The target is a type II toxin-antitoxin system HicB family antitoxin from Vagococcus, possibly a single domain of it.

Target sequence: MKKIYPAVFSEEEAGGYYIQFPDLEGNGTQGDTLEEGLDFASDYLGIVLSDLVEHNESLPKPSNIKDISVKDDEFVTLIEVDLSEYIQDNRLSRTNTNIPVWLKTRAEKQGINFSKLLTEALMNKLEV

Starting minibinder: SIEEDREAVRKILKLVDPEKVDMEVKIKNGKPVIYVYRKEDGRLVLEGMARIPERALAAAKSI

Modelled complex:
Amino acid sequence: MKKIYPAVFSEEEAGGYYIQFPDLEGNGTQGDTLEEGLDFASDYLGIVLSDLVEHNESLPKPSNIKDISVKDDEFVTLIEVDLSEYIQDNRLSRTNTNIPVWLKTRAEKQGINFSKLLTEALMNKLEV
Amino acid sequence: SIEEDREAVRKILKLVDPEKVDMEVKIKNGKPVIYVYRKEDGRLVLEGMARIPERALAAAKSI
């Protein structure tokens, strides 16, 4: 369950980076090096997004990286997070469904994973 | 210095109402990291996070 959001890295006078996400409300994070900043940004993103999911809220739409204006001491980059590592109740649950036999048979012959497909469709419909 | 450590913590907290703030310190990669949450109607929402010097743990808890 991977999500990608742009983040703005601002170089701090004493060194290091301050990191903010245009699409999130919080104040972001900071790191002493680029490596630490990328790691903390991913952790911050995961915590914020997983809280939205667990409270039945839709995720904000990621801004397009080309639409983000930066100052001379700033740059934008993409931050990736795997939300499955942050969601506390990510347990699988059994769901029984009825679909037409001809459709089920064809899907099974092609090796389609019904649980994965259903999960992806639900995530898309719920905007998560 | 203590003043620099307190200012680093305060910088994060300036962006959150102190009366509605919860803080958590965890060890991440062997270093203390402070996570600052604001309260919204019984819900904790992450406001910011930053690495702090180990000596700053007492200062963070005194705020």

Nothing here is measured in a lab: the structures are computed, and each effect is judged by how well the predicted interface scores.

Problem: The starting minibinder is the template, the design to beat. What does Met49Val, in its third strand, do?

Solution: It brings a predicted loss and is dropped. Met49 lies against target Thr29, Phe40, Asp43 and Tyr44, while its backbone hydrogen-bonds to target Gly28 and Thr29. With valine, no reliable binding mode emerges. The short, branched side chain probably cannot span the surface that methionine covers.

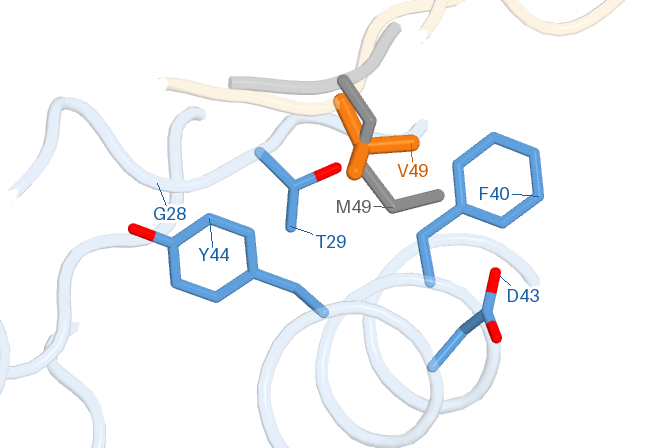
Met49Val near target Gly28, Thr29, Phe40, Asp43 and Tyr44, with the old side chain gray, the new one orange and target residues blue. The close-ups each come from a single predicted structure, whose polar contacts are dashed; the text counts only contacts that most of the models share.

Problem: How does Leu44Val, earlier in the same binder strand, fare?

Solution: It scores far below the template. Leu44 only grazes target Asp51, yet the valine variant cannot be placed on the target with confidence. So faint a contact does not explain the loss; leucine may instead support the binder's own fold.

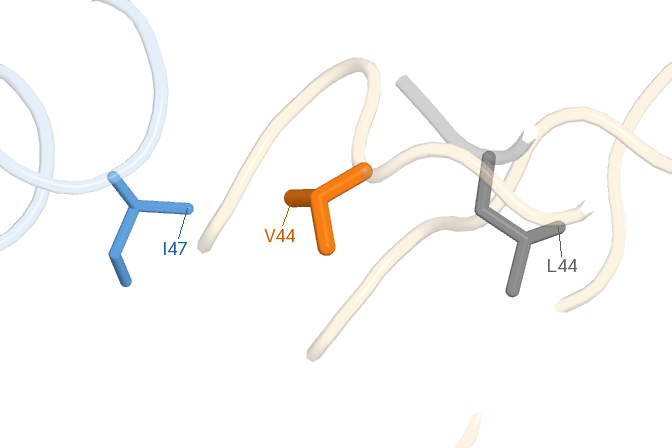
Leu44Val, overlaid on the template's pose, near target Ile47.

Problem: What follows from Asn29His, in the loop after the binder's first strand?

Solution: The mutation is predicted to be harmless but offers no gain, so asparagine stays. Asn29 hydrogen-bonds to target Asp39, which histidine merely brushes. That bond appears to contribute little.

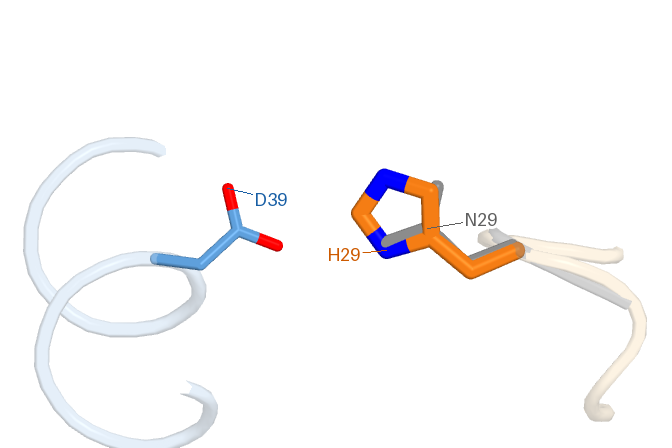
Asn29His beside target Asp39.

Problem: In the binder's second strand, what is the effect of Arg38Asn?

Solution: It is predicted to be harmful, and the template stands. Arg38 forms a salt bridge with target Glu25, whereas the variant's placement is uncertain. Asparagine is shorter and neutral, so it probably offers neither the reach nor the charge to pair with this glutamate.

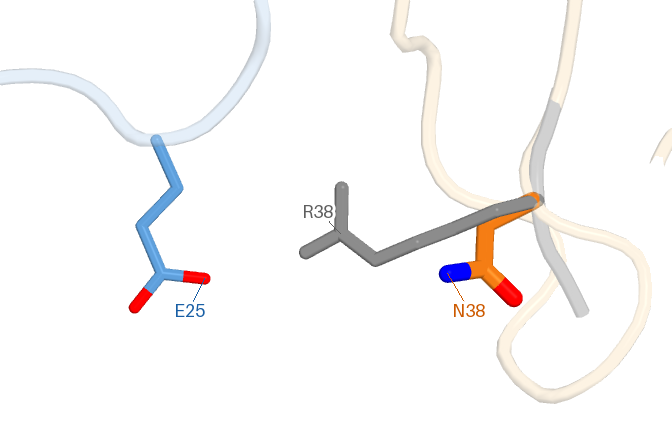
Arg38Asn beside target Glu25.

Problem: This round puts Glu47Pro into the binder's third strand. What happens?

Solution: The result is a large predicted loss. Glu47 rests against target Asn27 and hydrogen-bonds to it, including backbone to backbone. The proline variant has no dependable pose. Proline lacks an amide hydrogen and fits poorly within strands, so it likely disrupts this main-chain pairing.

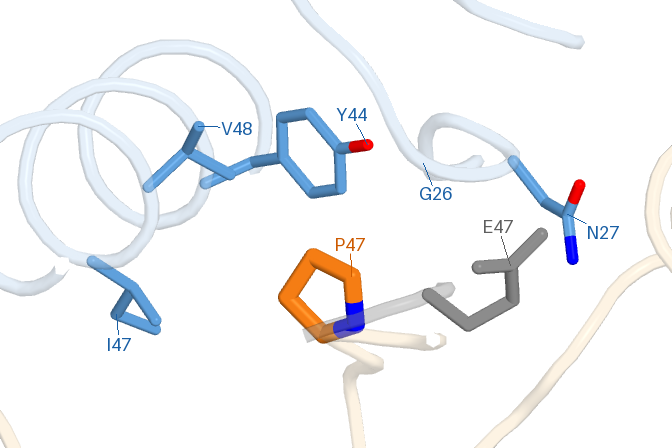
Glu47Pro near target Gly26, Asn27, Tyr44, Ile47 and Val48.

Problem: Where does Leu46Ala, one position earlier in the binder, rank?

Solution: It scores below the template. Leu46 nestles against Tyr44, Ile47 and Val48, a hydrophobic patch on a target helix. The alanine variant is not confidently docked, plausibly because a lone methyl group leaves that patch largely uncovered.

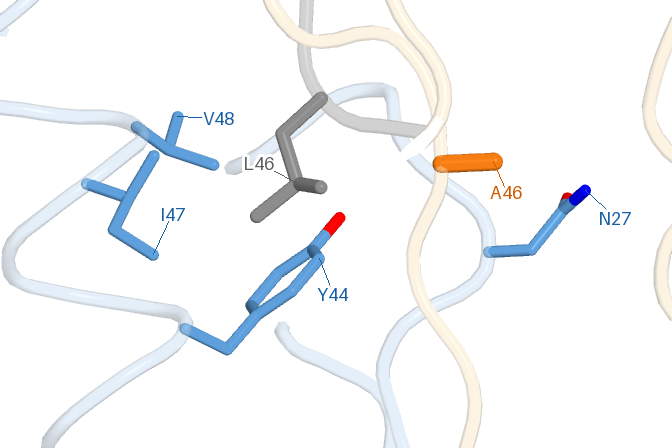
Leu46Ala, overlaid on the template's pose, near target Asn27, Tyr44, Ile47 and Val48.

Problem: What does Lys11Arg do in the binder's first helix?

Solution: It is predicted to be neutral and is not adopted. Lys11 makes a salt bridge with target Glu12, while arginine holds no lasting contact. Elsewhere, binder Glu40 no longer sits close to the like-charged target Glu25. Either the bridge matters little or the relief of that repulsion offsets it.

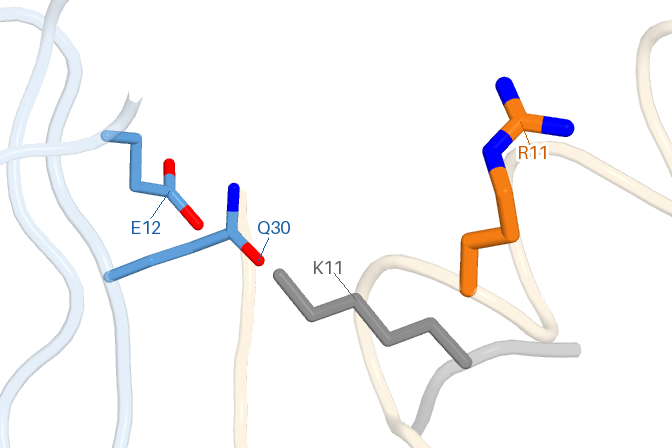
Lys11Arg near target Glu12 and Gln30.

Problem: Returning to the binder's third strand, how does Leu46Val compare with the template?

Solution: This is a predicted loss, so leucine remains. As with alanine, the packing against target Tyr44, Ile47 and Val48 gives way to an uncertain pose. Valine is hydrophobic but shorter than leucine, so the two results together suggest that this patch requires reach as well as a nonpolar side chain.

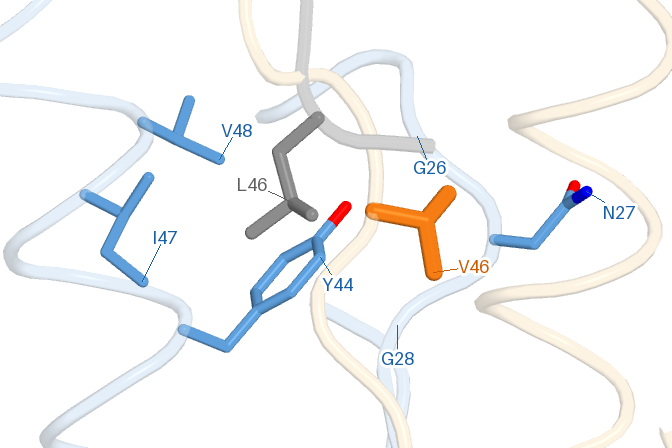
Leu46Val, overlaid on the template's pose, near target Gly26, Asn27, Gly28, Tyr44, Ile47 and Val48.

Problem: What comes of Ile52Arg, in the loop after the binder's third strand?

Solution: It gives a large predicted gain and becomes the new template. Ile52 has no persistent target contact. Arginine forms salt bridges with target Glu12 and Asp32, lies against Ala14 and Gln30, and hydrogen-bonds to the backbone of Gly15, while its own backbone bonds to Gln30. A long, positive side chain seems well matched to this acidic, polar region.

The rest of the interface shifts too. Binder Glu47 adds contacts with target Gly26, Asn27 and Tyr44, while binder Tyr35 loses its bond to target Asp43 and its packing on target Ile47. Binder Met49 also comes away from Asp43.

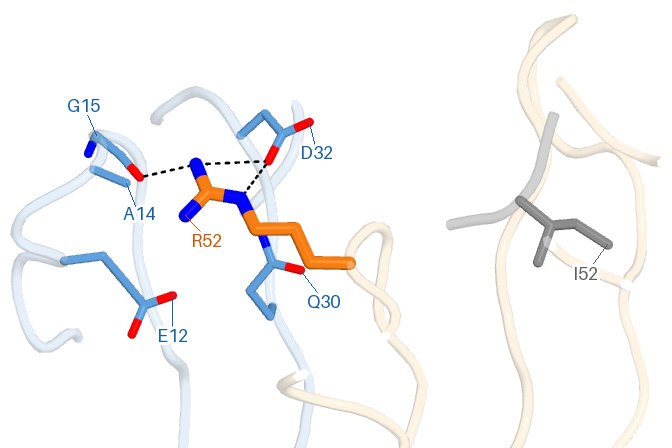
Ile52Arg, with the old binder overlaid on the new pose, near target Glu12, Ala14, Gly15, Gln30 and Asp32.

Problem: With Arg52 in the template, what does Ser62Lys do in the binder's second helix?

Solution: It is predicted to be harmful and is discarded. Ser62 hydrogen-bonds to target Asn27; lysine does likewise and adds packing. However, binder Met49 loses a backbone bond to target Gln30, and binder Arg51 and Arg52 stop packing on target Asp32 and Gln30, respectively. The larger residue may nudge the binder out of its best fit.

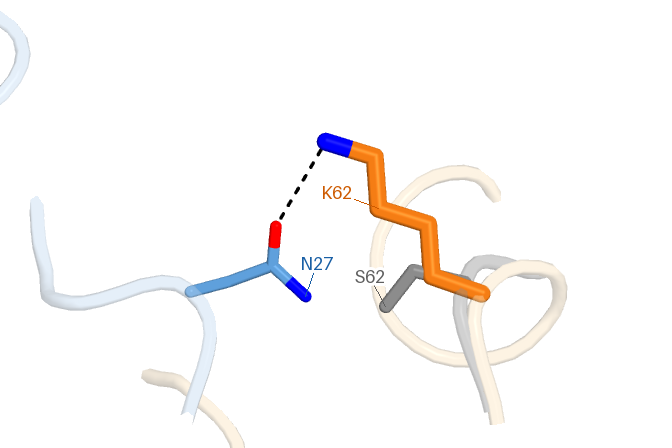
Ser62Lys beside target Asn27.

Problem: How does Lys31Leu, in the binder's second strand, turn out?

Solution: It scores below the template. Both side chains only skim target Glu36, so direct contacts leave the result unexplained. Removing a positive charge near an acidic surface is one possible cause.

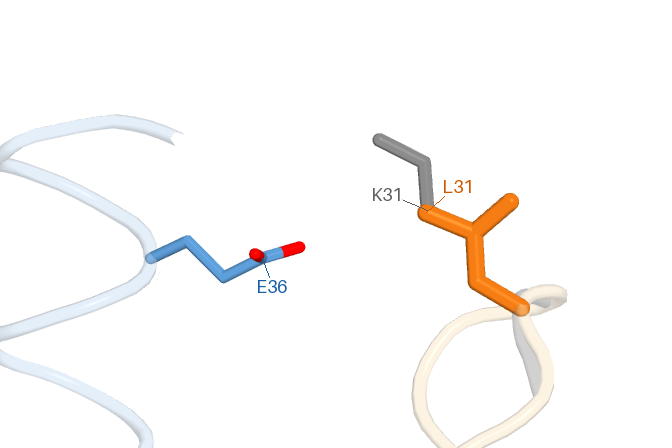
Lys31Leu beside target Glu36.

Problem: What is the effect of Ala50Leu, at the end of the binder's third strand?

Solution: The mutation is predicted to be helpful and joins Arg52 in the template. Alanine hardly reaches target Gln30, whereas leucine lies against both Thr29 and Gln30, probably covering surface that was left open.

Nearby, binder Lys31 gains a salt bridge to target Asp32 and packing on Glu36, and binder Met49 regains target Asp43. In exchange, binder Lys28 gives up its bridge to target Asp39, and binder Arg51 its packing on target Asp32 and Glu36.

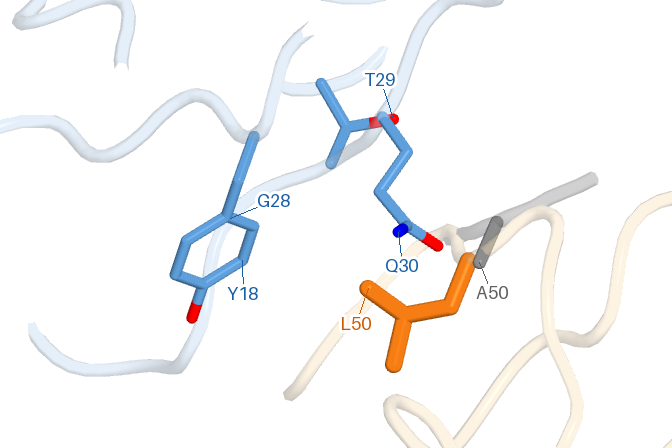
Ala50Leu near target Tyr18, Gly28, Thr29 and Gln30.

Problem: On this template, what does Arg55Tyr do in the binder's second helix?

Solution: A large predicted loss follows. Arg55 makes a salt bridge with target Glu12 and leans on target Tyr18 and Gln30. With tyrosine, the complex cannot be modelled reliably. A ring can supply packing, but it presumably cannot replace arginine's flexibility and positive charge.

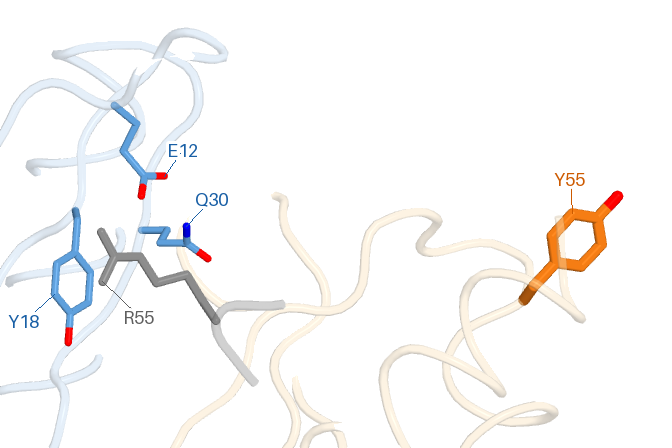
Arg55Tyr, overlaid on the template's pose, near target Glu12, Tyr18 and Gln30.

Problem: How does the binder respond to Val33Arg in its second strand?

Solution: The variant scores far below the template, and its position on the target is unresolved. Val33 sits against the ring of target Phe40. Arginine likely crowds this nonpolar contact and buries a charge there, even though the surrounding target surface is acidic.

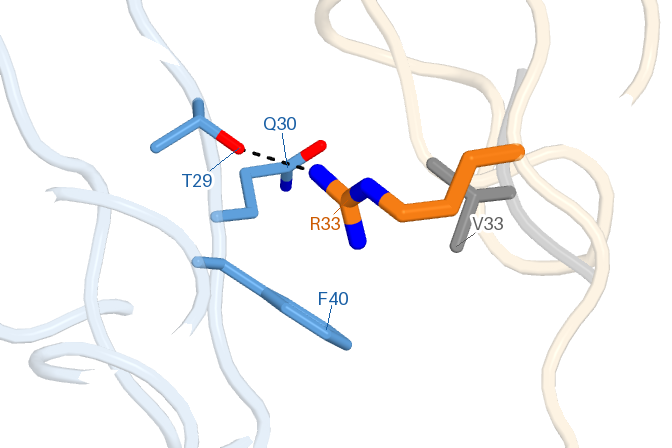
Val33Arg near target Thr29, Gln30 and Phe40.

Problem: Further along that binder strand, what does Arg38Tyr bring?

Solution: It is predicted to be very harmful. The template's salt bridge to target Glu25 is no longer possible, and no convincing pose is found. Small asparagine and bulky tyrosine both do worse here, which points to the missing positive charge as a shared cause.

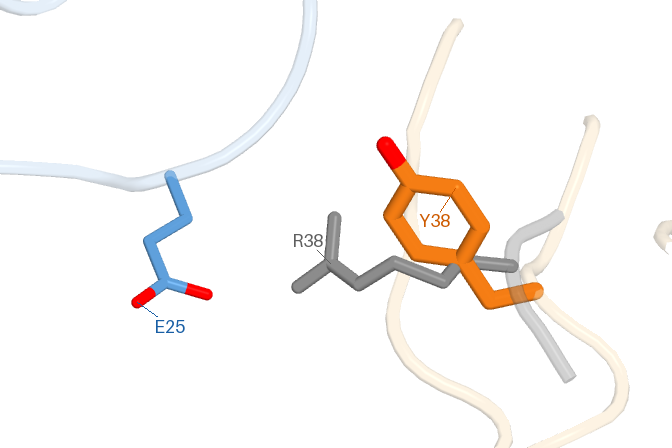
Arg38Tyr beside target Glu25.

Problem: What happens with Tyr35Asn, also in the binder's second strand?

Solution: The predicted loss is large, and the variant docks without confidence. In this template Tyr35 makes only glancing contact with target Asp43, too little to account for the result. Its ring may help hold neighboring binder side chains in place.

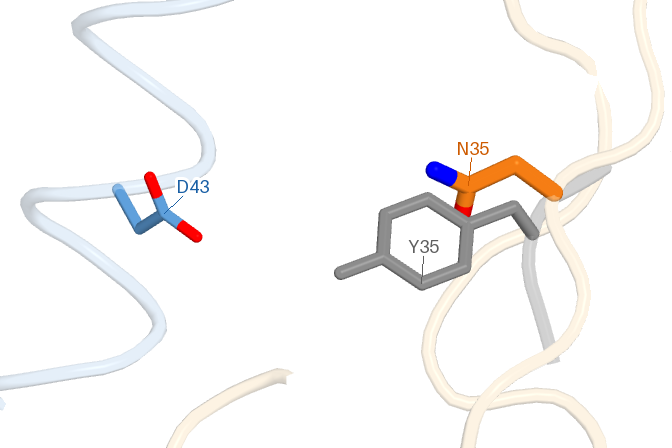
Tyr35Asn, overlaid on the template's pose, near target Asp43.

Problem: Where does Val45Ala, in the binder's third strand, stand?

Solution: It scores far below the template, with no trustworthy placement. Val45 scarcely meets target Asp51, so its contacts give no clear reason. Valine favors strands more than alanine does, and the mutation may destabilize the segment that pairs with the target.

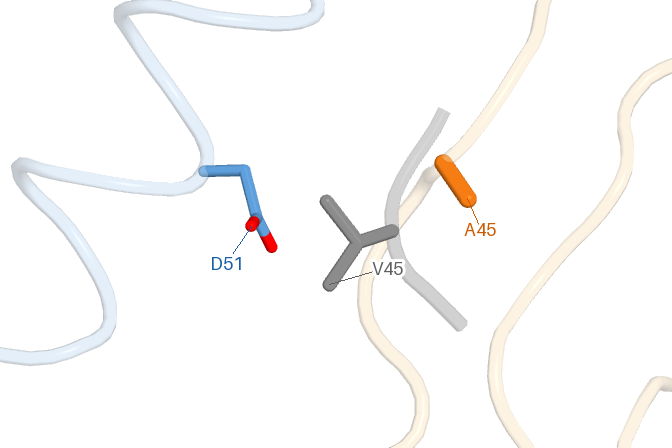
Val45Ala, overlaid on the template's pose, near target Asp51.

Problem: What does Glu47Trp do in that same binder strand?

Solution: It yields a predicted gain and is carried into the template. Glu47 packs against target Gly26 and Asn27; tryptophan lies over Glu25 and Gly26 instead. One hydrogen bond to the backbone of Asn27 goes, but the main-chain pairing and another bond to Asn27 remain, and the backbone of Trp47 bonds to target Tyr44.

Unlike proline, tryptophan preserves the amide hydrogen used in strand pairing. The gain may come from spreading a broad ring over the target loop and removing a negative charge near Glu25.

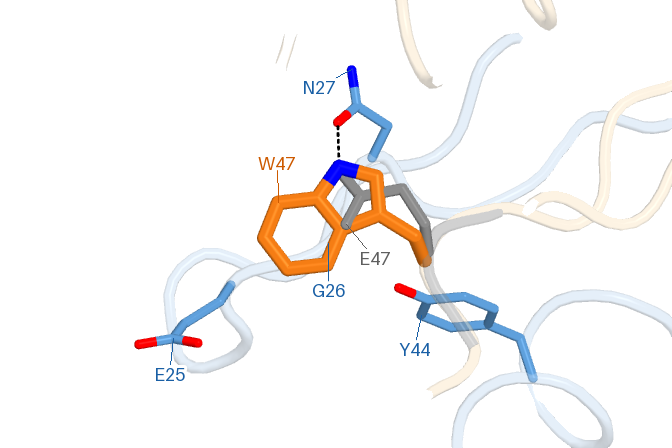
Glu47Trp near target Glu25, Gly26, Asn27 and Tyr44.

Problem: With Trp47 in place, how does Lys28Tyr fare in the binder's first strand?

Solution: It is predicted to be harmful, so lysine stays. Both residues pack against target Phe40 and Asp43, but only lysine forms a salt bridge with Asp43. Binder Asn29 also loses its bond to target Asp39, and binder Met49 its packing on target Thr29. Packing alone apparently does not make up for the charge.

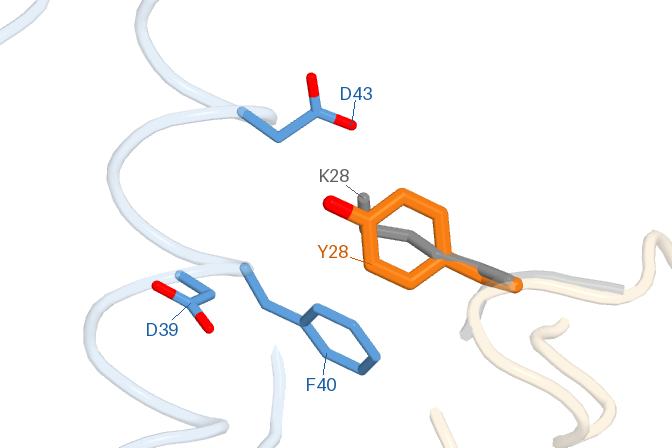
Lys28Tyr near target Asp39, Phe40 and Asp43.

The best design carries Glu47Trp, Ala50Leu and Ile52Arg. It scores far above the start, and its interface is predicted with confidence.

Final sequence: SIEEDREAVRKILKLVDPEKVDMEVKIKNGKPVIYVYRKEDGRLVLWGMLRRPERALAAAKSI

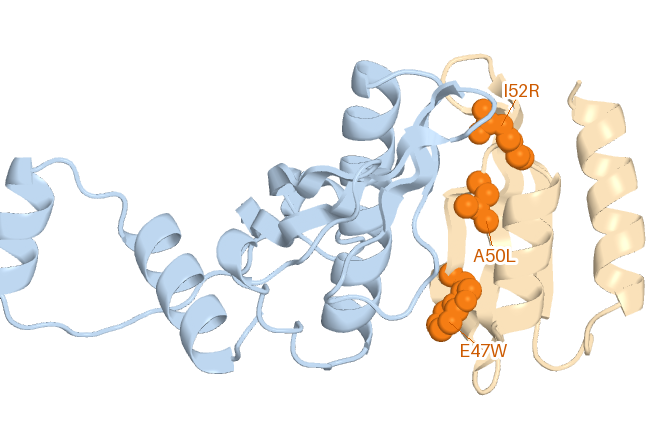
The final complex, with the target pale blue, the binder pale orange and the side chains that differ from the start as orange spheres.

For this target, the predictions favor a binder strand that pairs through positions 47 and 49 with the backbone of target Asn27, Gly28 and Gln30. Nonpolar side chains of the right size surround that pairing: binder Leu46 against target Tyr44, Ile47 and Val48; binder Met49 and Val33 against target Phe40; binder Leu50 over target Thr29 and Gln30; and binder Trp47 over target Glu25 and Gly26.

They also favor positive side chains facing the target's acids: binder Arg52 and Arg55 at Glu12, Arg38 at Glu25, Lys28 at Asp43, and Lys31 at Asp32 and Glu36. Binder Arg43 and Arg51 form salt bridges too, though neither is tested by mutation. Binder positions 11 and 29 tolerate the substitutions tried.

The predictions argue against proline in the pairing strand, shorter side chains at binder positions 46 and 49, arginine at 33, lysine at 62, and neutral replacements at 28, 31, 38 and 55. They also favor keeping binder Tyr35, Leu44 and Val45, whose light contact with the target understates the predicted cost of shrinking them.